How does a small helical protein grip a surface where hydrophobic side chains lie among charged ones? It has to cover the first kind without leaving the second short of partners. That is the problem posed by this site on the sulfurtransferase TusA from Burkholderiales, approached here with a 94-residue minibinder.

Target sequence: MSASDATGGAGELPAHQHEVDATGLNCPLPILRAKKALAQMGSGDVLRVLTTDPNAVRDFQAFSRQTGNALLAQQSDDGRTAHFLRRR

Starting binder: SSDEYEELLEDYEDMNERVAELAEEAKESDDEEAKEKFEELEELAEFAEEKLEELEELDDDDEDREYFKEMIPSAKETFEEIAEKFEELAEGEN

All structures and outcomes here are computed estimates of the interface, and none has been checked by experiment. Each step makes substitutions in the binder and compares the result with the parent sequence, the best design up to that point.

## Step 1: position 44

Q: What does leucine 44 to methionine do in the binder's second helix?

A: Predicted affinity is about the same. Leu44 rests against the target's Pro28, Leu29 and Leu32. Methionine, also hydrophobic but more flexible, keeps all but Leu32. The parent stays.

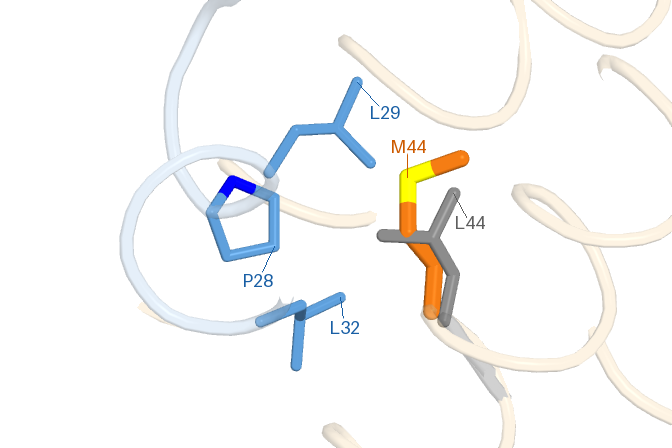
Leucine 44 to methionine near Pro28, Leu29 and Leu32, with the old side chain gray, the new one orange and target residues blue. In every panel, a dashed line is a polar contact in that particular model; the discussion ignores those that don't recur across predictions.

## Step 2: positions 47 and 74

Q: What follows from phenylalanine 47 to proline with serine 74 to isoleucine?

A: The predicted effect is strongly negative, and both are discarded. Phe47 covers the target's Pro28 and Leu32, and Ser74 meets its Cys27, but the variant cannot be placed reliably. Proline may disrupt the second helix, though isoleucine could share the blame.

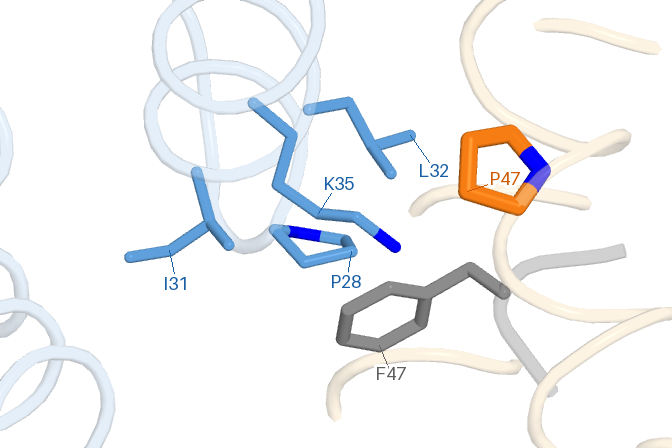
Phenylalanine 47 to proline, overlaid on the earlier pose near target Pro28, Ile31, Leu32 and Lys35.

## Step 3: positions 50 and 75

Q: How does glutamate 50 to isoleucine fare alongside alanine 75 to valine?

A: The pair is predicted to diminish binding and is dropped. Isoleucine cannot replace Glu50's salt bridge to target Lys35, a plausible cost. Val75 touches target Pro28 as alanine does, while binder Phe68 loses target Gln66.

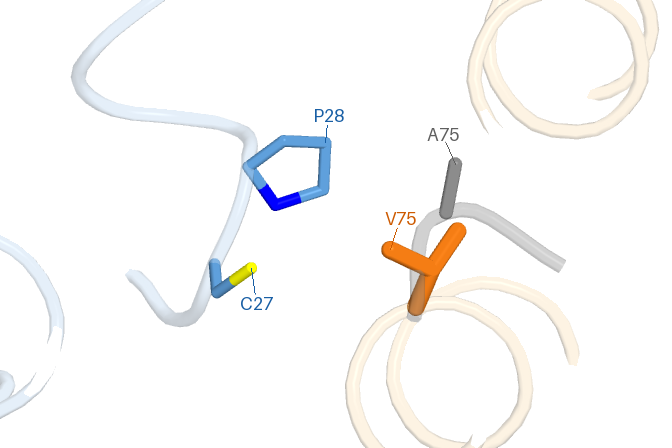
Alanine 75 to valine beside target Cys27 and Pro28.

## Step 4: position 43

Q: Does glutamate 43 to aspartate matter?

A: The predicted effect is essentially neutral, so the parent stays. The shorter acid still forms the salt bridge to target Lys36, suggesting that either length serves.

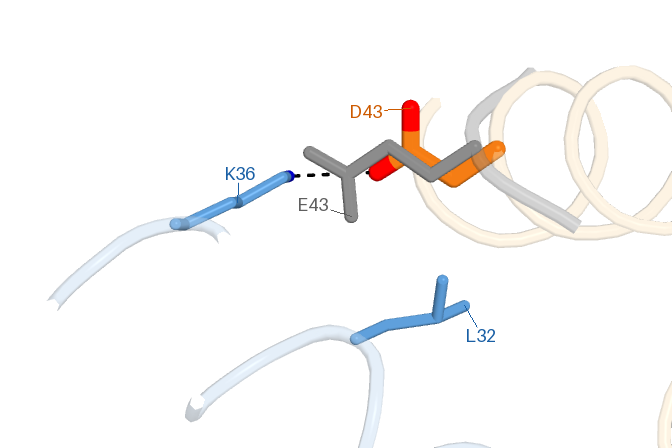
Glutamate 43 to aspartate near target Leu32 and Lys36.

## Step 5: position 75

Q: What comes of alanine 75 to tyrosine in the third helix?

A: Predicted affinity is higher, and this becomes the parent sequence. Alanine touches only target Pro28, whereas tyrosine also lies against Cys27 and Asp59 and hydrogen-bonds to the latter. Binder Phe47 gains target Ile31 and Lys35, and binder Tyr67 bonds to Asp59's backbone. These gains apparently outweigh binder Leu44's reduced packing and the loss of Glu40's salt bridge to target Arg33.

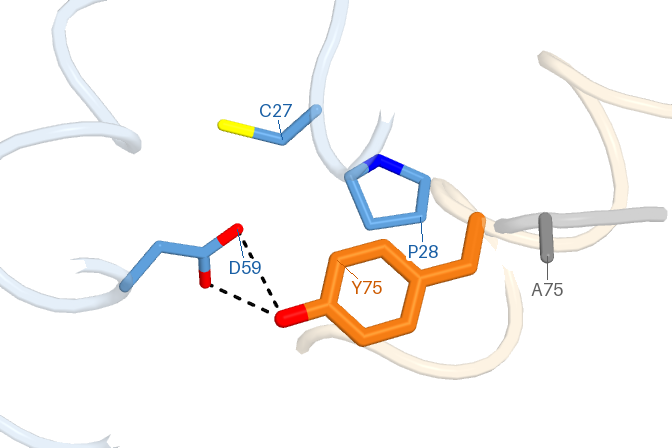
Alanine 75 to tyrosine among target Cys27, Pro28 and Asp59.

## Step 6: positions 44 and 47

Q: What happens with leucine 44 to phenylalanine and phenylalanine 47 to leucine?

A: Predicted affinity is much lower, and neither is kept. Phe44 settles onto target Leu29 and Leu32, which leucine only grazes in this parent, but Leu47 gives up target Pro28 and Ile31. A ring at 44 apparently cannot stand in for one at 47.

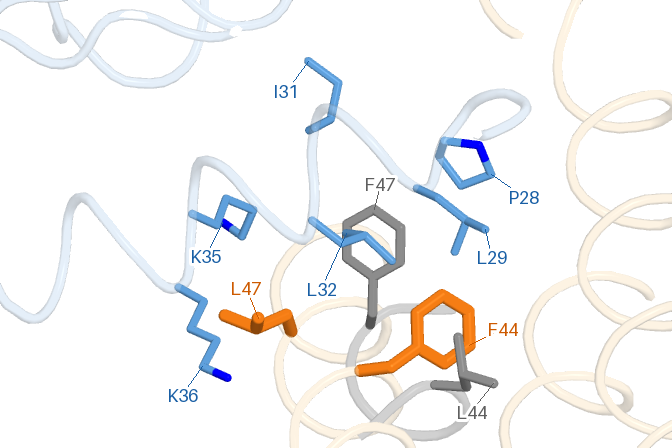
Leucine 44 to phenylalanine and phenylalanine 47 to leucine near target Pro28, Leu29, Ile31 and Leu32.

## Step 7: positions 47 and 64

Q: How about phenylalanine 47 to tyrosine with aspartate 64 to asparagine?

A: The predicted effect is negative, leaving the parent in place. Tyr47 keeps its hydrophobic partners but loses target Lys35. Neutral Asn64 forfeits the salt bridge to target Arg65, and binder Tyr67 and Tyr75 each lose a hydrogen bond to target Asp59. Either substitution could be responsible.

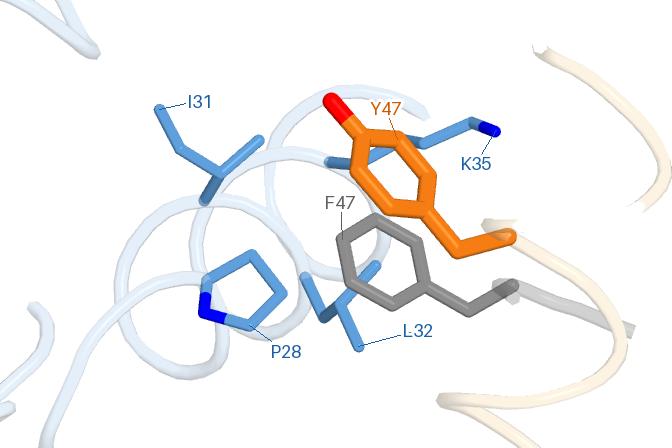
Phenylalanine 47 to tyrosine near target Pro28, Ile31, Leu32 and Lys35.

## Step 8: position 67

Q: What does tyrosine 67 to phenylalanine do?

A: It is predicted to diminish binding sharply and is set aside. Tyr67 hydrogen-bonds to the target's Asp59 and the backbone of its Asn55. Phenylalanine still lies against Arg58 and Asp59 but has no hydroxyl for those bonds, so this spot seems to need a polar group.

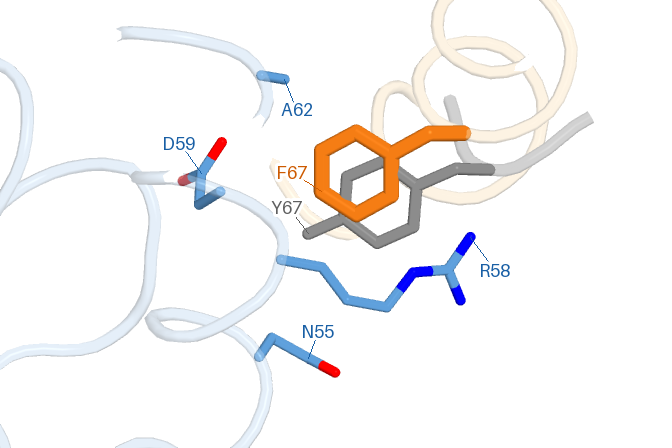
Tyrosine 67 to phenylalanine near target Asn55, Arg58, Asp59 and Ala62.

## Step 9: positions 47 and 71

Q: Where do phenylalanine 47 to methionine and methionine 71 to tyrosine lead?

A: Predicted affinity is far lower, so the parent stands. In the parent, Phe47 spans the hydrophobic patch and Met71 touches target Asn55. The variant has no trustworthy bound arrangement, so contacts cannot explain the drop.

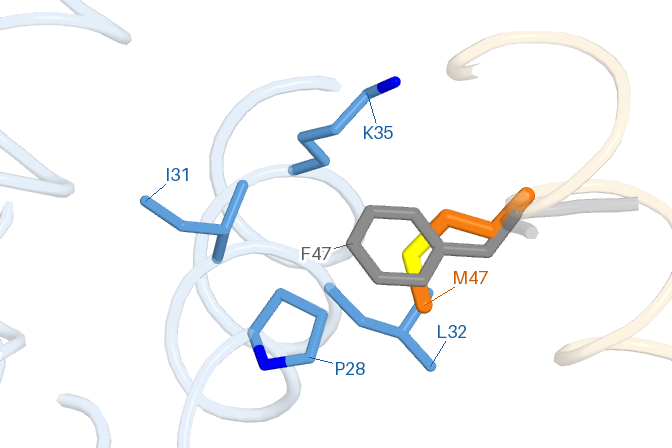
Phenylalanine 47 to methionine, overlaid on the earlier pose near target Pro28, Ile31, Leu32 and Lys35.

## Step 10: positions 67 and 78

Q: What results from tyrosine 67 to arginine plus threonine 78 to phenylalanine?

A: The predicted effect is severely negative, and both are rejected. Again, no dependable complex emerges. Arginine may be repelled by target Arg58, and phenylalanine cannot reproduce Thr78's hydroxyl, which suits a hydrogen bond to the backbone of target Cys27. Both explanations are conjecture.

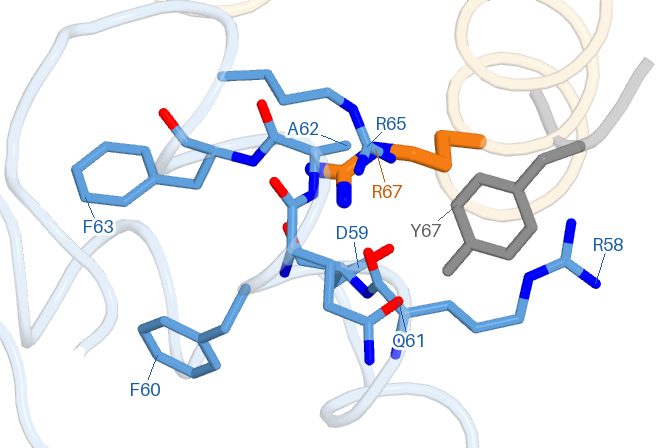
Tyrosine 67 to arginine, overlaid on the earlier pose near target Arg58, Asp59 and Ala62.

## Step 11: position 71

Q: How does methionine 71 to glutamine fare?

A: Predicted affinity is much lower, so methionine stays. Met71 rests on target Asn55, while glutamine merely brushes Asp59. Binder Tyr75 also loses target Cys27 and Asp59, hinting that the polar amide unsettles nearby packing.

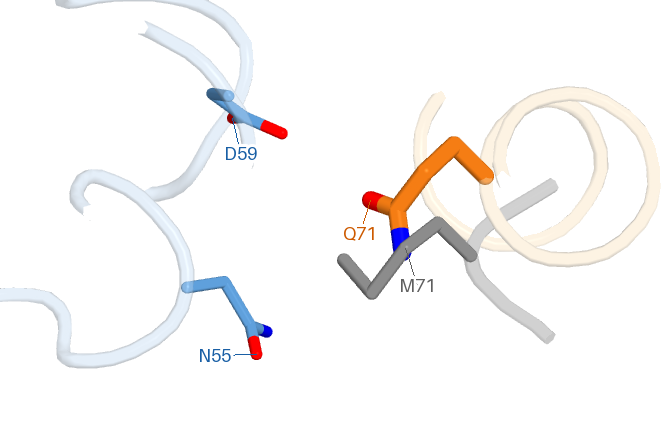
Methionine 71 to glutamine near target Asn55 and Asp59.

## Step 12: position 74

Q: What is the effect of serine 74 to tryptophan?

A: It is predicted to diminish binding greatly and is not kept. Serine hardly reaches target Cys27. Tryptophan contacts both Cys27 and Asn55, while binder Thr78 loses target Asn26. The contacts alone do not explain so large a drop, though crowding might.

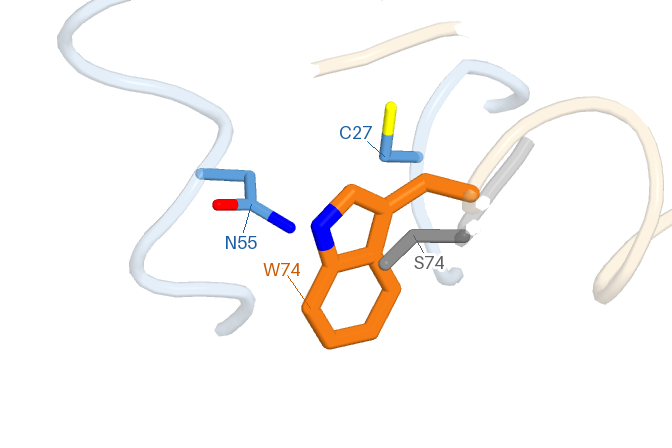
Serine 74 to tryptophan beside target Cys27 and Asn55.

## Step 13: positions 54 and 67

Q: What follows from glutamate 54 to isoleucine with tyrosine 67 to histidine?

A: Together they are predicted to boost binding, and both enter the parent sequence. Ile54 packs against target Gln66, which glutamate only skims. His67 gives up tyrosine's backbone bonds but, unlike phenylalanine, still hydrogen-bonds to target Asp59 while lying against Arg58. Binder Leu44 also regains the hydrophobic patch. Neither substitution can be credited alone.

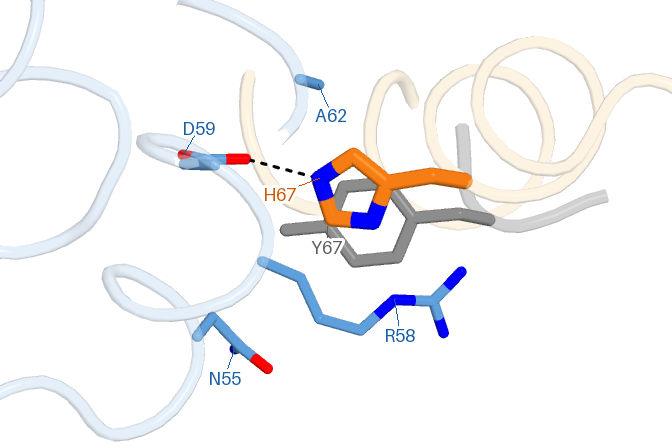
Tyrosine 67 to histidine near target Asn55, Arg58, Asp59 and Ala62.

## Step 14: position 40

Q: What does glutamate 40 to tyrosine bring?

A: Predicted affinity is lower, and glutamate remains. In this parent, Glu40 again forms a salt bridge with target Arg33. Tyrosine loses it and scarcely reaches target Leu29, probably a poor exchange.

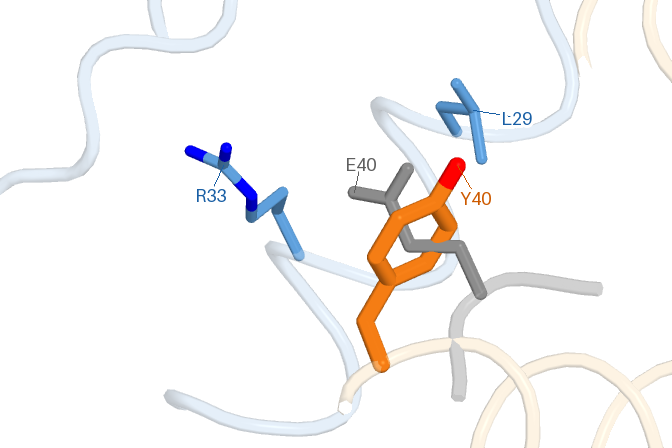
Glutamate 40 to tyrosine near target Leu29 and Arg33.

## Step 15: positions 71 and 82

Q: How do methionine 71 to isoleucine and isoleucine 82 to valine fare?

A: The predicted effect is negative, so neither carries forward. Ile71 retains the contact with target Asn55, while the shorter Val82 loses a faint one with target Leu29. These small changes offer no clear explanation.

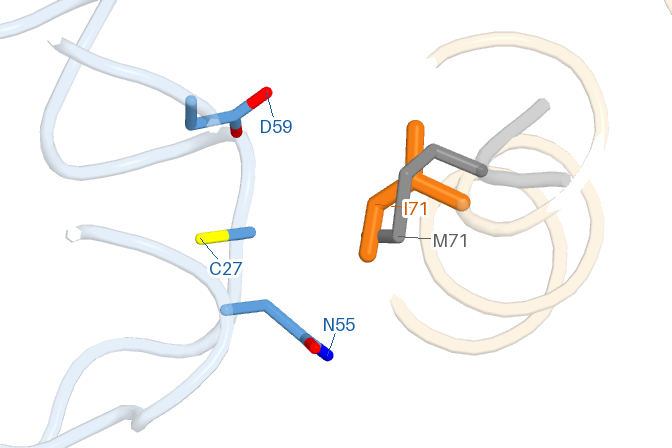
Methionine 71 to isoleucine near target Cys27, Asn55 and Asp59.

## Step 16: positions 40 and 75

Q: What happens with glutamate 40 to aspartate and tyrosine 75 to alanine?

A: Predicted affinity is higher, and both are kept. Asp40 preserves the salt bridge to target Arg33. Ala75 holds only target Pro28, surrendering Cys27 and Asp59, but binder Met71 moves onto Asp59 and binder Phe68 onto target Gln66. Tyrosine's earlier benefit may depend on its neighbours, although the two substitutions cannot be separated.

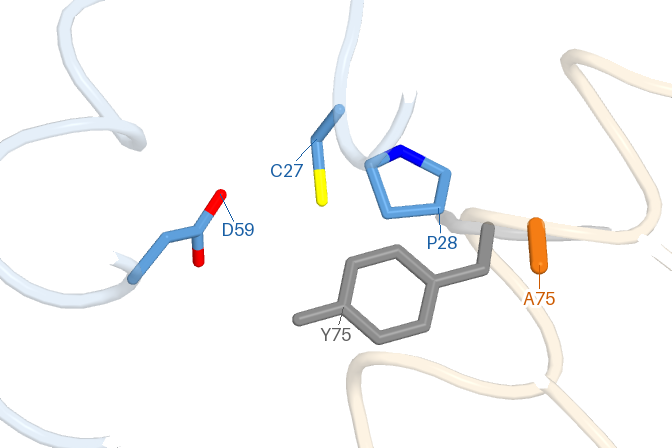
Tyrosine 75 to alanine near target Cys27, Pro28 and Asp59.

## What this target wants

The design from step 16 is the best overall, with a confidently modelled interface and much higher predicted affinity than the start. It differs from the start at Asp40, Ile54 and His67.

Final binder: SSDEYEELLEDYEDMNERVAELAEEAKESDDEEAKEKFEDLEELAEFAEEKLEILEELDDDDEDREHFKEMIPSAKETFEEIAEKFEELAEGEN

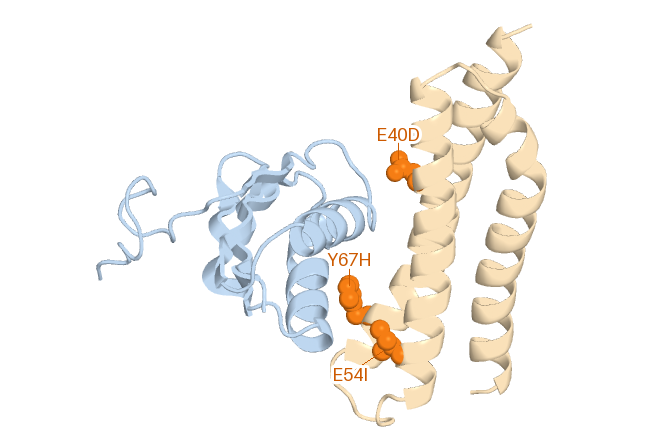
The final complex, with the target pale blue, the binder pale orange and side chains that differ from the start as orange spheres.

The predictions favor a hydrophobic centre, with binder Leu44, Phe47, Ala75 and Ile82 covering the target's Pro28, Leu29 and Leu32. Methionine also serves at 44. Every replacement of Phe47 fares worse, though always alongside another substitution. Binder Thr78 bonds to the backbone of target Cys27, and binder Ile54 and Phe68 cover target Gln66.

Around that centre, they favor acids at binder positions 40, 43, 50, 64 and 70, facing target Arg33, Lys36, Lys35, Arg65 and Arg58 respectively. Near target Asp59, they favor a hydrogen-bonding ring at binder position 67 and methionine at 71.

They disfavor removing those acids where this was tried, a purely hydrophobic ring at 67, glutamine at 71 and tryptophan at 74.